User: The target is a cysteine methyltransferase from Armatimonadota, possibly just one domain of it.

Target sequence: MGVKEDIFAVVRTIPRGMVLSYGQVAEMLPTGPMPARIVGQIMAQSPPDVPWQRVVARDGTLAIAKRSPAMAAQQRQLLESEGVTFDPAGRVNMDRHCWQTGGFVGGLFDDE

Starting minibinder: SEEEEAELMSPAERKAALKKTKAFAKALRKDIRKIKKEAGENEDPNSEDAQFFKDMSKMMMRHLKALIKKLKALQ

Computed backbone of the complex, before any changes:
């Protein structure tokens, strides 16, 4: 199984309403050390069934905003529909939504 | 389906969704053009930067196609 498929498999496991950082995804891979930047590059190839919106920078920043404000806005909208909250600086509240304990954030929002 | 979701909307909701979707599609198309221009300025097509721009533009094009499909359903 290639590293690309391994990354997508990890991302698919992120619960609705939770996020991981690129570095956390890299740490969950069965391979040796991998730069978080490589995870980000492979996420650009994600198929439609991979919840790409659930991968953010370590500090909760939507890294794609630097390259595409439009994609960042879409990512935020998707995350908010899942119950994810943002601080005033536009970062995901990582204390609440970073998936490390297996906690589940029940959705108050419909998927509609 | 996009068509089924659109059928559940009130006329006001549909009009608002259409306007919002058009704005996102327009902004995304602008971002894609910028990234493709930056990729064309890269002298080494095998560089890590050139591959990153290529992959990014492909992902953004998939999202644009999905937005266009949503627009057709909202009309």
């Amino acid at each position: 199984m290639g590293v690309k498929e391994d990354i997508f498999a990890v991302v698919r496991t992120i619960p609705r309403g939770m996020v991981l950082s690129y570095g956390q995804v890299a740490e969950m891979l069965p391979t040796g050390p991998m730069p978080a930047r490589i995870v980000g590059q492979i996420m650009a190839q994600s198929p439609p069934d991979v919840p790409w919106q659930r991968v953010v920078a370590r500090d909760g920043t939507l890294a794609i905003a630097k390259r595409s404000p439009a994609m960042a806005a879409q990512q935020r909208q998707l995350l908010e529909s899942e119950g994810v909250t943002f601080d005033p600086a536009g970062r995901v509240n990582m204390d609440r939504h970073c998936w490390q304990t297996g906690g589940f954030v029940g959705g108050l929002f419909d998927d509609e | 389906s996009e068509e089924e979701e659109a059928e559940l909307m009130s006329p006001a909701e549909r009009k608002a969704a259409l306007k919002k979707t058009k704005a996102f599609a327009k902004a995304l198309r602008k971002d894609i053009r910028k990234i493709k221009k930056e990729a064309g300025e890269n002298e080494d097509p095998n560089s890590e930067d050139a591959q990153f721009f290529k992959d990014m533009s492909k992902m953004m094009m998939r999202h644009l196609k999905a937005l266009i499909k949503k627009l057709k359903a909202l009309q």

All structures and binding outcomes here come from computation rather than experiment.

Would the binder substitutions Glu48→Ile and Asp55→Arg tighten or loosen the predicted grip on the target?

Model: Loosen it. In helix 3 of the starting binder, Glu48 forms a salt bridge with target Arg37, and Asp55 hydrogen-bonds to target Gln45. This candidate removes both negative charges and has no reliable modelled placement. Either substitution could be responsible.

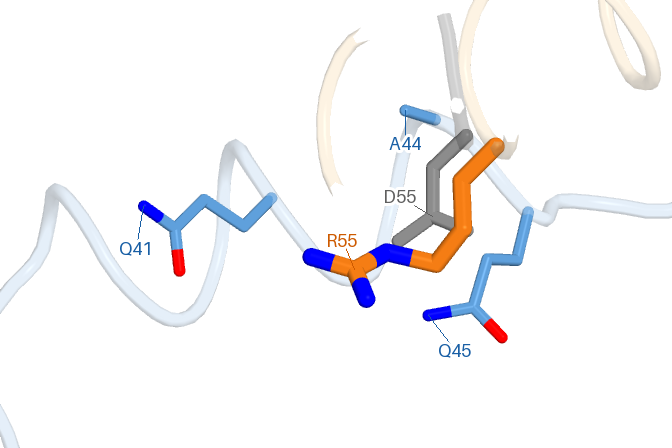
Asp55→Arg near target Gln41, Ala44 and Gln45, with the old side chain gray, the new one orange and the target blue. Dashes in these pictures mark polar contacts in a single prediction; the text counts only contacts that most of the models share.

User: Classify the predicted effect of Leu28→Ile with Asp31→His on binding as increased, decreased or unchanged.

Model: Decreased. Both sit in helix 2, where Leu28 rests against target Met71 and Asp31 hydrogen-bonds to target Ser68 and the backbone of Ala70. The candidate finds no convincing fit. Histidine may not reproduce that compact polar arrangement, though the altered branching at 28 could also matter.

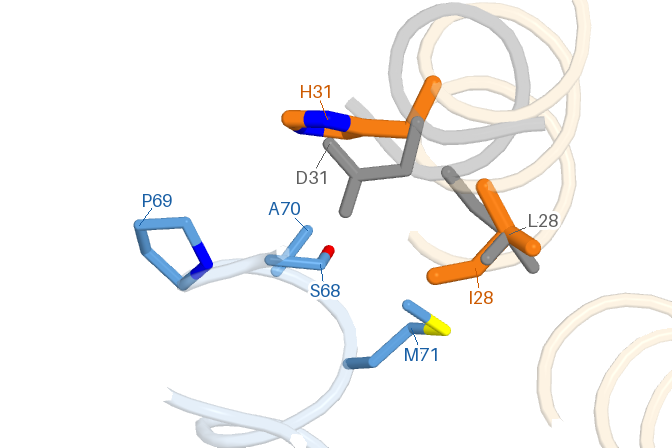
Asp31→His and Leu28→Ile beside target Ser68, Pro69, Ala70 and Met71.

User: Say we engineered Asp55→Asn alone. Predicted gain, loss or no real change?

Model: No real change. Asparagine gives up the hydrogen bond to target Gln45 but lies against both that residue and Ala44. Neither the bond nor the charge seems essential when the shape is preserved. The starting design remains the parent sequence.

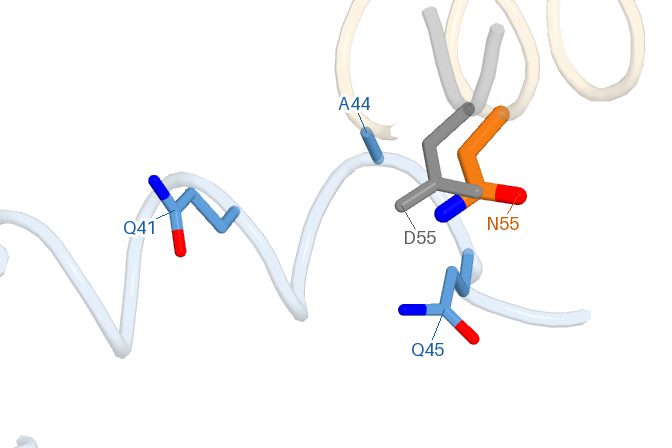
Asp55→Asn with target Gln41, Ala44 and Gln45.

User: Would Phe24→Leu tighten or loosen the modelled grip?

Model: Tighten it. Phe24, in helix 2, has no consistent target contact, whereas leucine nestles against target Ala70 and Gln74. The smaller side chain may fit this spot more easily. Binder Glu48 loses its salt bridge and Met60 its contact with target Ser68, yet the candidate comes out ahead and becomes the parent sequence.

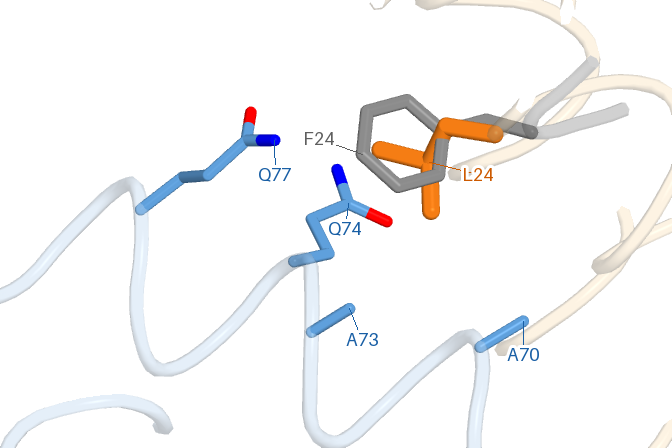
Phe24→Leu with target Ala70, Ala73, Gln74 and Gln77.

User: How would you classify the predicted effect of Leu28→Ala with Phe52→Ile?

Model: Greatly decreased binding. Alanine keeps target Met71 but loses Ala70. In helix 3, Phe52 spans target Gln41, Ala44 and Arg67, while isoleucine meets Gly40 and Gln41. The binder shifts, gaining some contacts but losing others, including His63 against target Trp52. Shrinking two hydrophobic side chains together probably unsettles the fit.

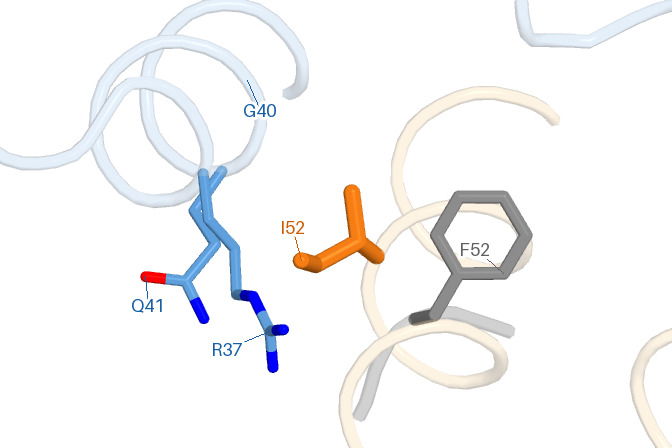
Phe52→Ile near target Arg37, Gly40 and Gln41, with the old binder laid onto the new pose.

User: Suppose we make His63→Tyr. Is a gain or a loss expected?

Model: A loss. His63, in helix 3, hydrogen-bonds to target Trp52 and Gln74 and touches Met71. Tyrosine still touches these and reaches target Leu78, but drops the bond to Gln74. The larger ring may suit this space less well despite its extra reach.

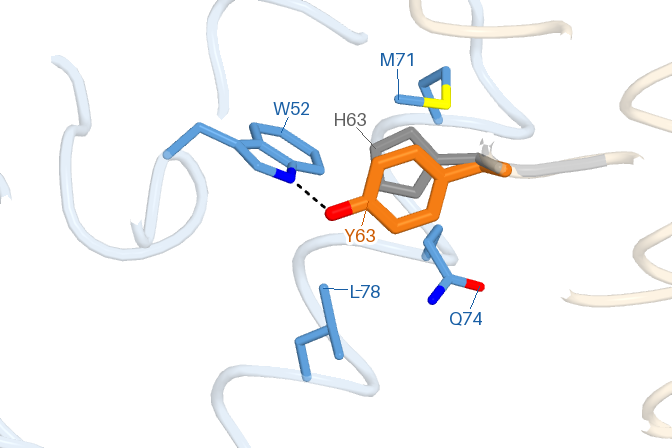
His63→Tyr among target Trp52, Met71, Gln74 and Leu78.

User: Would Phe52→Trp with Arg62→His make the predicted grip tighter or looser?

Model: Looser. Tryptophan trades target Ala44 for Ile64. Arg62, in helix 3, hydrogen-bonds to the backbone of target Ser46 and leans on Pro48, but histidine makes no lasting contact with that loop. The binder's Glu48 salt bridge and Asp55 hydrogen bond return, apparently without compensating. Neither substitution can be singled out.

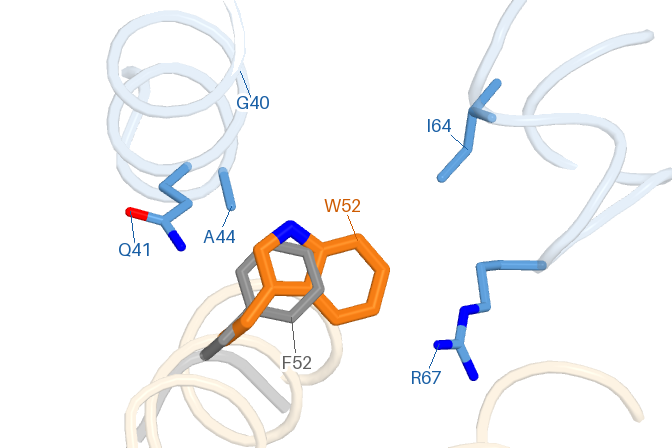
Phe52→Trp with target Gly40, Gln41, Ala44, Ile64 and Arg67.

User: Classify Leu24→Ala with Asp31→Gln: is predicted binding increased, decreased or unchanged?

Model: Sharply decreased, with no dependable bound arrangement. The parent sequence has Leu24 against target Ala70 and Gln74, and Asp31 bonded to Ser68 and the Ala70 backbone. Glutamine is longer and neutral, so it may miss those bonds. Both poor candidates that replace Asp31 also carry another substitution, so it is only a suspect.

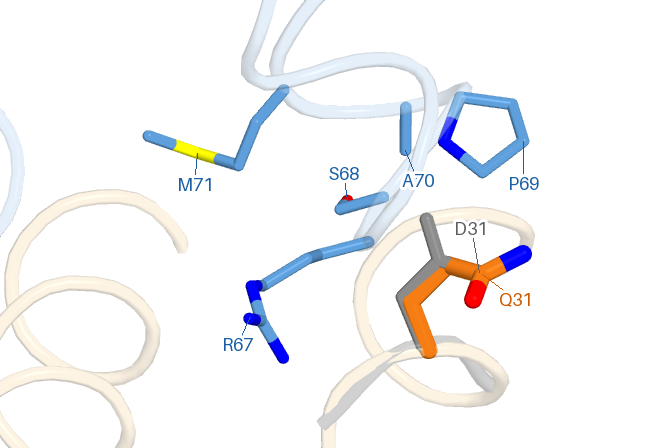
Asp31→Gln beside target Arg67 through Met71, with the variant laid onto the earlier design's pose.

User: Say we introduce Ile35→Gln and Met59→Leu. Predicted gain, loss or no real change?

Model: Loss. Ile35, in helix 2, only grazes target Arg67, while glutamine hydrogen-bonds to its side chain and backbone. In helix 3, Leu59 keeps methionine's contact with target Trp52 but not Ala44. Salt bridges appear elsewhere, while binder Leu24, Leu28 and Arg62 lose contacts. The polar gains may not repay the lost packing.

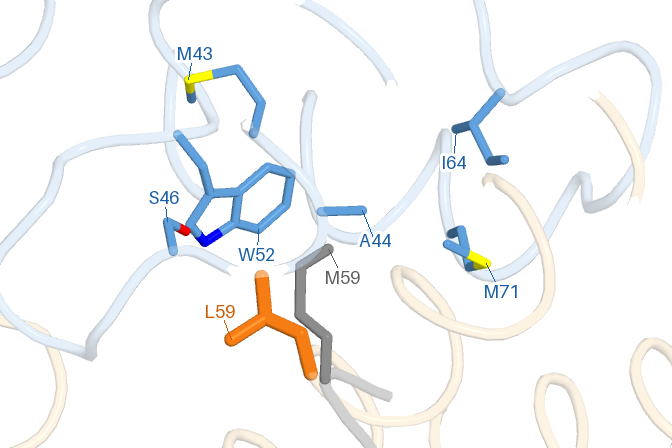
Met59→Leu near target Ala44, Trp52, Ile64 and Met71.

User: Would Leu24→Ala with His63→Asn tighten or loosen the modelled grip?

Model: Tighten it. Ala24 merely brushes target Gln74, and Asn63 keeps Met71 while giving up histidine's hydrogen bonds. Binder Leu67 now meets Gln74. Smaller side chains may let the helices settle better, but the contacts don't clearly explain the gain, and neither substitution earns the credit alone. Since alanine is tolerated at 24, suspicion of Asp31→Gln grows. This becomes the parent sequence.

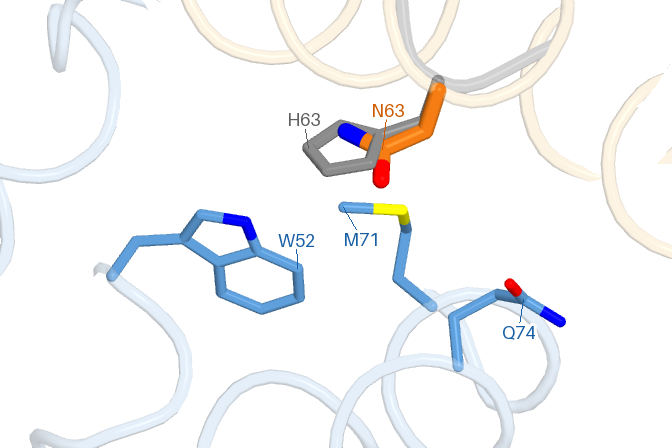
His63→Asn with target Trp52, Met71 and Gln74.

User: Classify the expected effect of Asp55→Thr on binding.

Model: Decreased. Asp55 sits against target Ala44 and Gln45, whereas threonine only skims these and Gln41. Binder Phe52 also loses Ala44, although Asp49 gains a salt bridge to target Arg67. Given that asparagine is tolerated, threonine's branching near the backbone is a likelier problem than its lack of charge.

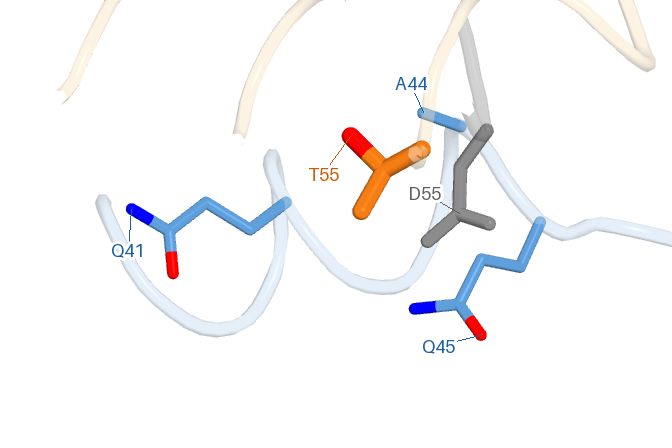
Asp55→Thr with target Gln41, Ala44 and Gln45.

User: Say we combine Phe52→Ala and Met60→Lys. Gain, loss or no real change in the prediction?

Model: A large loss, and the modelled placement becomes unreliable. Alanine removes the ring that covers target Gln41, Ala44 and Arg67, while lysine puts a charge where Met60, in helix 3, meets target Met71. Either could plausibly disrupt the hydrophobic packing.

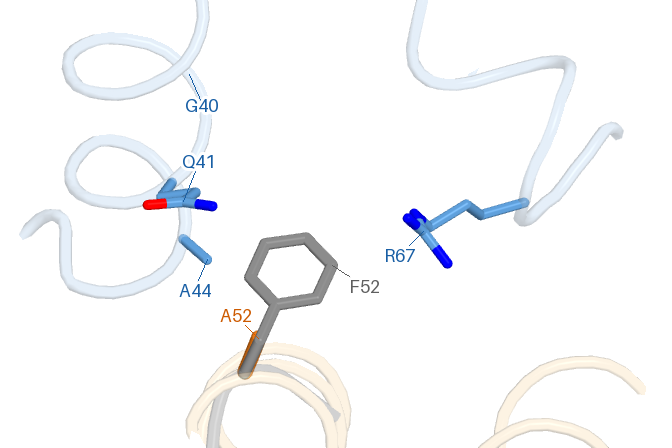
Phe52→Ala near target Gly40, Gln41, Ala44 and Arg67, with the variant laid onto the earlier design's pose.

User: Would Asp31→Phe with Phe53→Leu tighten or loosen the predicted grip?

Model: Loosen it greatly, leaving no trustworthy complex. Phenylalanine at 31 is bulky and cannot form aspartate's hydrogen bonds to target Ser68 and Ala70. Leucine replaces the helix 3 ring that lies along target Arg67. Their effects can't be separated, but the pattern at 31 continues.

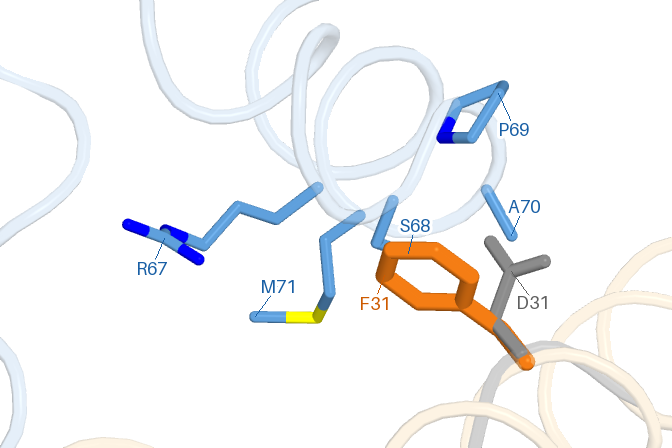
Asp31→Phe beside target Arg67 through Met71, with the variant laid onto the earlier design's pose.

User: Classify Ala27→Arg: increased, decreased or unchanged predicted binding?

Model: Strongly decreased. Ala27, in helix 2, makes only glancing contact with target Ala70, and with arginine the binder has no credible docked position. Light contact need not mean spare room: the helices probably pass too closely here for a long, charged side chain.

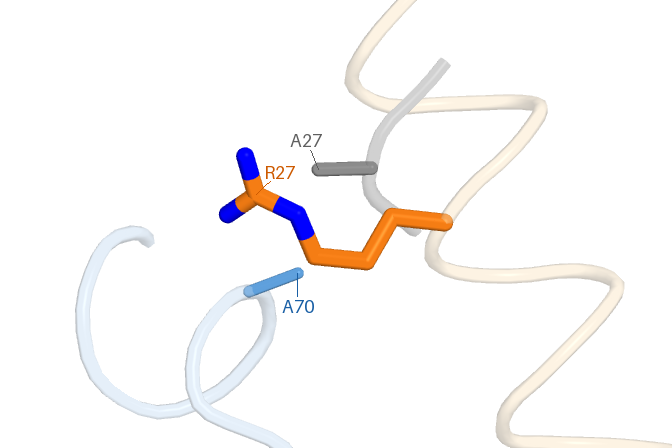
Ala27→Arg next to target Ala70.

User: Suppose we engineer Lys20→Asn and Leu67→Ile. Is the forecast a gain, a loss or no real change?

Model: No real change. Lys20, in helix 2, only brushes target Gln77, and asparagine lets that contact go. In helix 3, isoleucine meets target Gln74 just as leucine does. These edge positions seem forgiving, and the parent sequence stays.

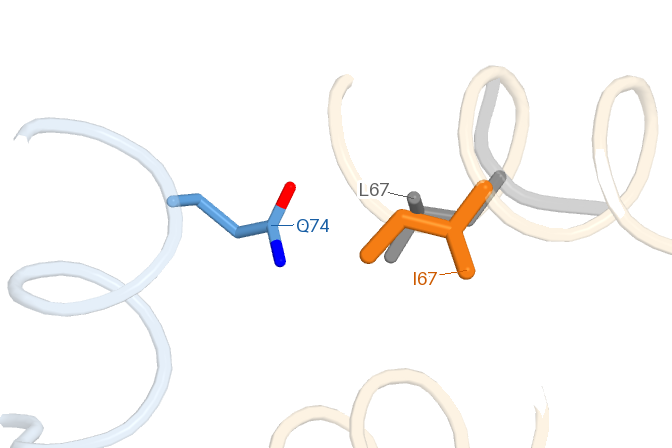
Lys20→Asn is paired with Leu67→Ile, the latter drawn beside target Gln74.

User: Would Ile35→Trp tighten or loosen the computed grip?

Model: Loosen it considerably. Tryptophan keeps isoleucine's contact with target Arg67 and adds a hydrogen bond to its backbone, while binder Met56 gains target Ala44. These contacts don't explain the drop, though the large ring may be hard to accommodate. As with glutamine, extra bonding to Arg67 accompanies a poorer prediction.

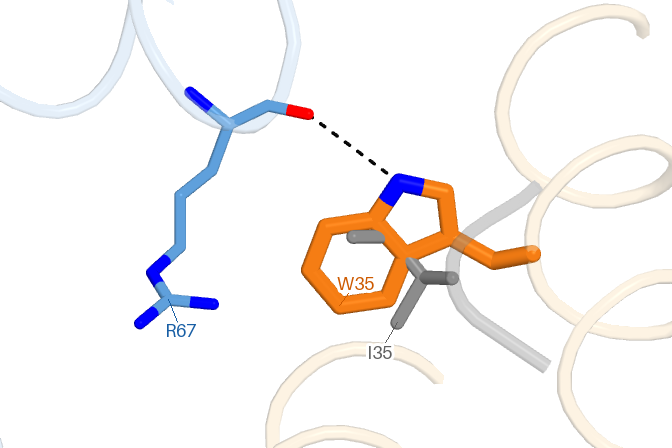
Ile35→Trp beside target Arg67.

User: Classify the predicted effect of Asn42→Gln with Phe53→Lys.

Model: Increased binding. Position 42 lies in a binder loop and has no regular target contact either way. Lys53 replaces the ring against target Arg67 with a nearby positive charge, normally unfavorable. However, binder Asp49 gains a salt bridge to Arg67, which may offset the repulsion. Which substitution helps is unresolved, and both enter the parent sequence.

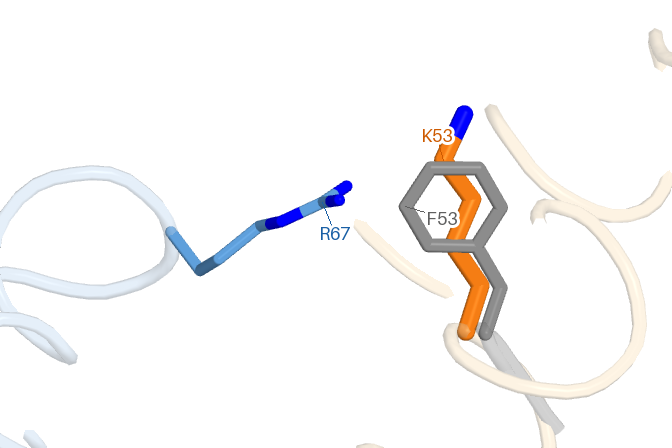
Phe53→Lys beside target Arg67.

User: Say we make Arg62→Leu. Predicted gain, loss or no real change?

Model: No real change. Leucine gives up the hydrogen bond to the backbone of target Ser46 but still rests on Pro48. That nonpolar contact may be enough, consistent with the poorer His62 candidate, which lacks it. Arg62 stays.

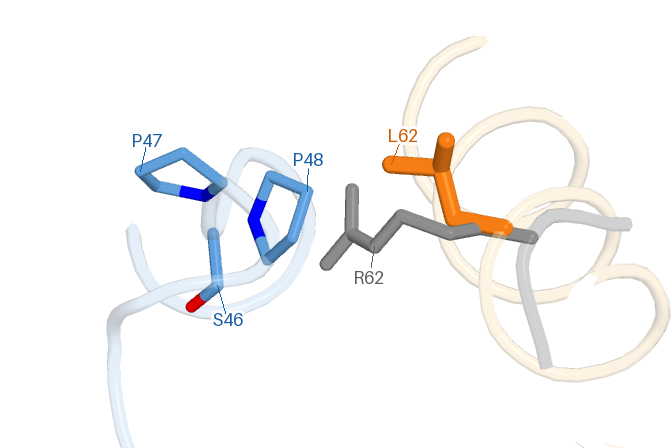
Arg62→Leu with target Ser46, Pro47 and Pro48.

User: Would Ala27→Val with Asp49→Pro tighten or loosen the modelled grip?

Model: Loosen it greatly. Valine presses more fully against target Ala70, perhaps crowding it. Proline removes Asp49's salt bridge to target Arg67 and might disturb helix 3, leaving binder Lys53 near an uncompensated like charge. Either substitution could account for the drop.

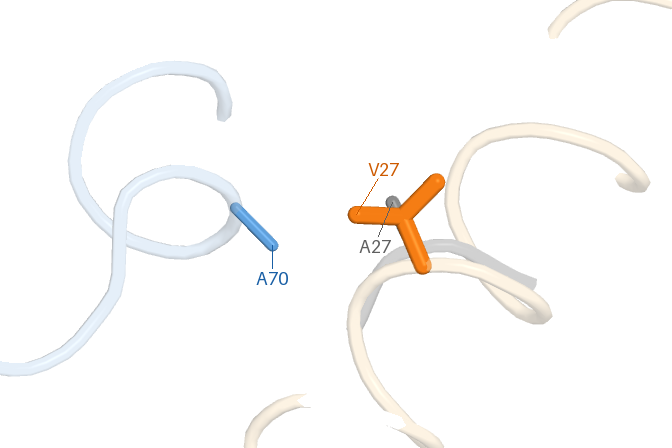
Ala27→Val next to target Ala70.

User: Which design comes out best overall?

Model: The one carrying Phe24→Ala, Asn42→Gln, Phe53→Lys and His63→Asn. It is predicted to bind far better than the start, with a confidently modelled interface.

Final sequence: SEEEEAELMSPAERKAALKKTKAAAKALRKDIRKIKKEAGEQEDPNSEDAQFKKDMSKMMMRNLKALIKKLKALQ

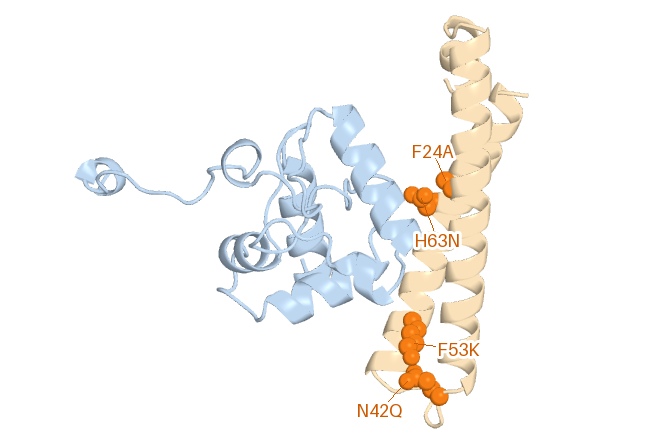
The whole final complex, target pale blue and binder pale orange, with side chains that differ from the start as orange spheres.

User: What does this target want from a binder?

Model: The predictions favor hydrophobic packing from helices 2 and 3: binder Leu28, Met59 and Met60 around target Met71, Met56 against Ile64, and Phe52 across Gln41, Ala44 and Arg67. They favor Asp31 bonding to target Ser68 and the Ala70 backbone, with Ile35 and Asp49 beside Arg67. Much of this support comes from paired substitutions, and Met56 is untested.

Elsewhere they favor alanine at binder position 27, leucine or alanine at 24, and aspartate or asparagine at 55. Asparagine suits 63, at least alongside Ala24, and arginine or leucine at 62 can reach target Pro48.

They argue against bulk at 27, 35 and 63, threonine at 55, and replacing Asp31 or Phe52. Added hydrogen bonds and salt bridges do not reliably improve predicted binding, and close fit appears to matter more.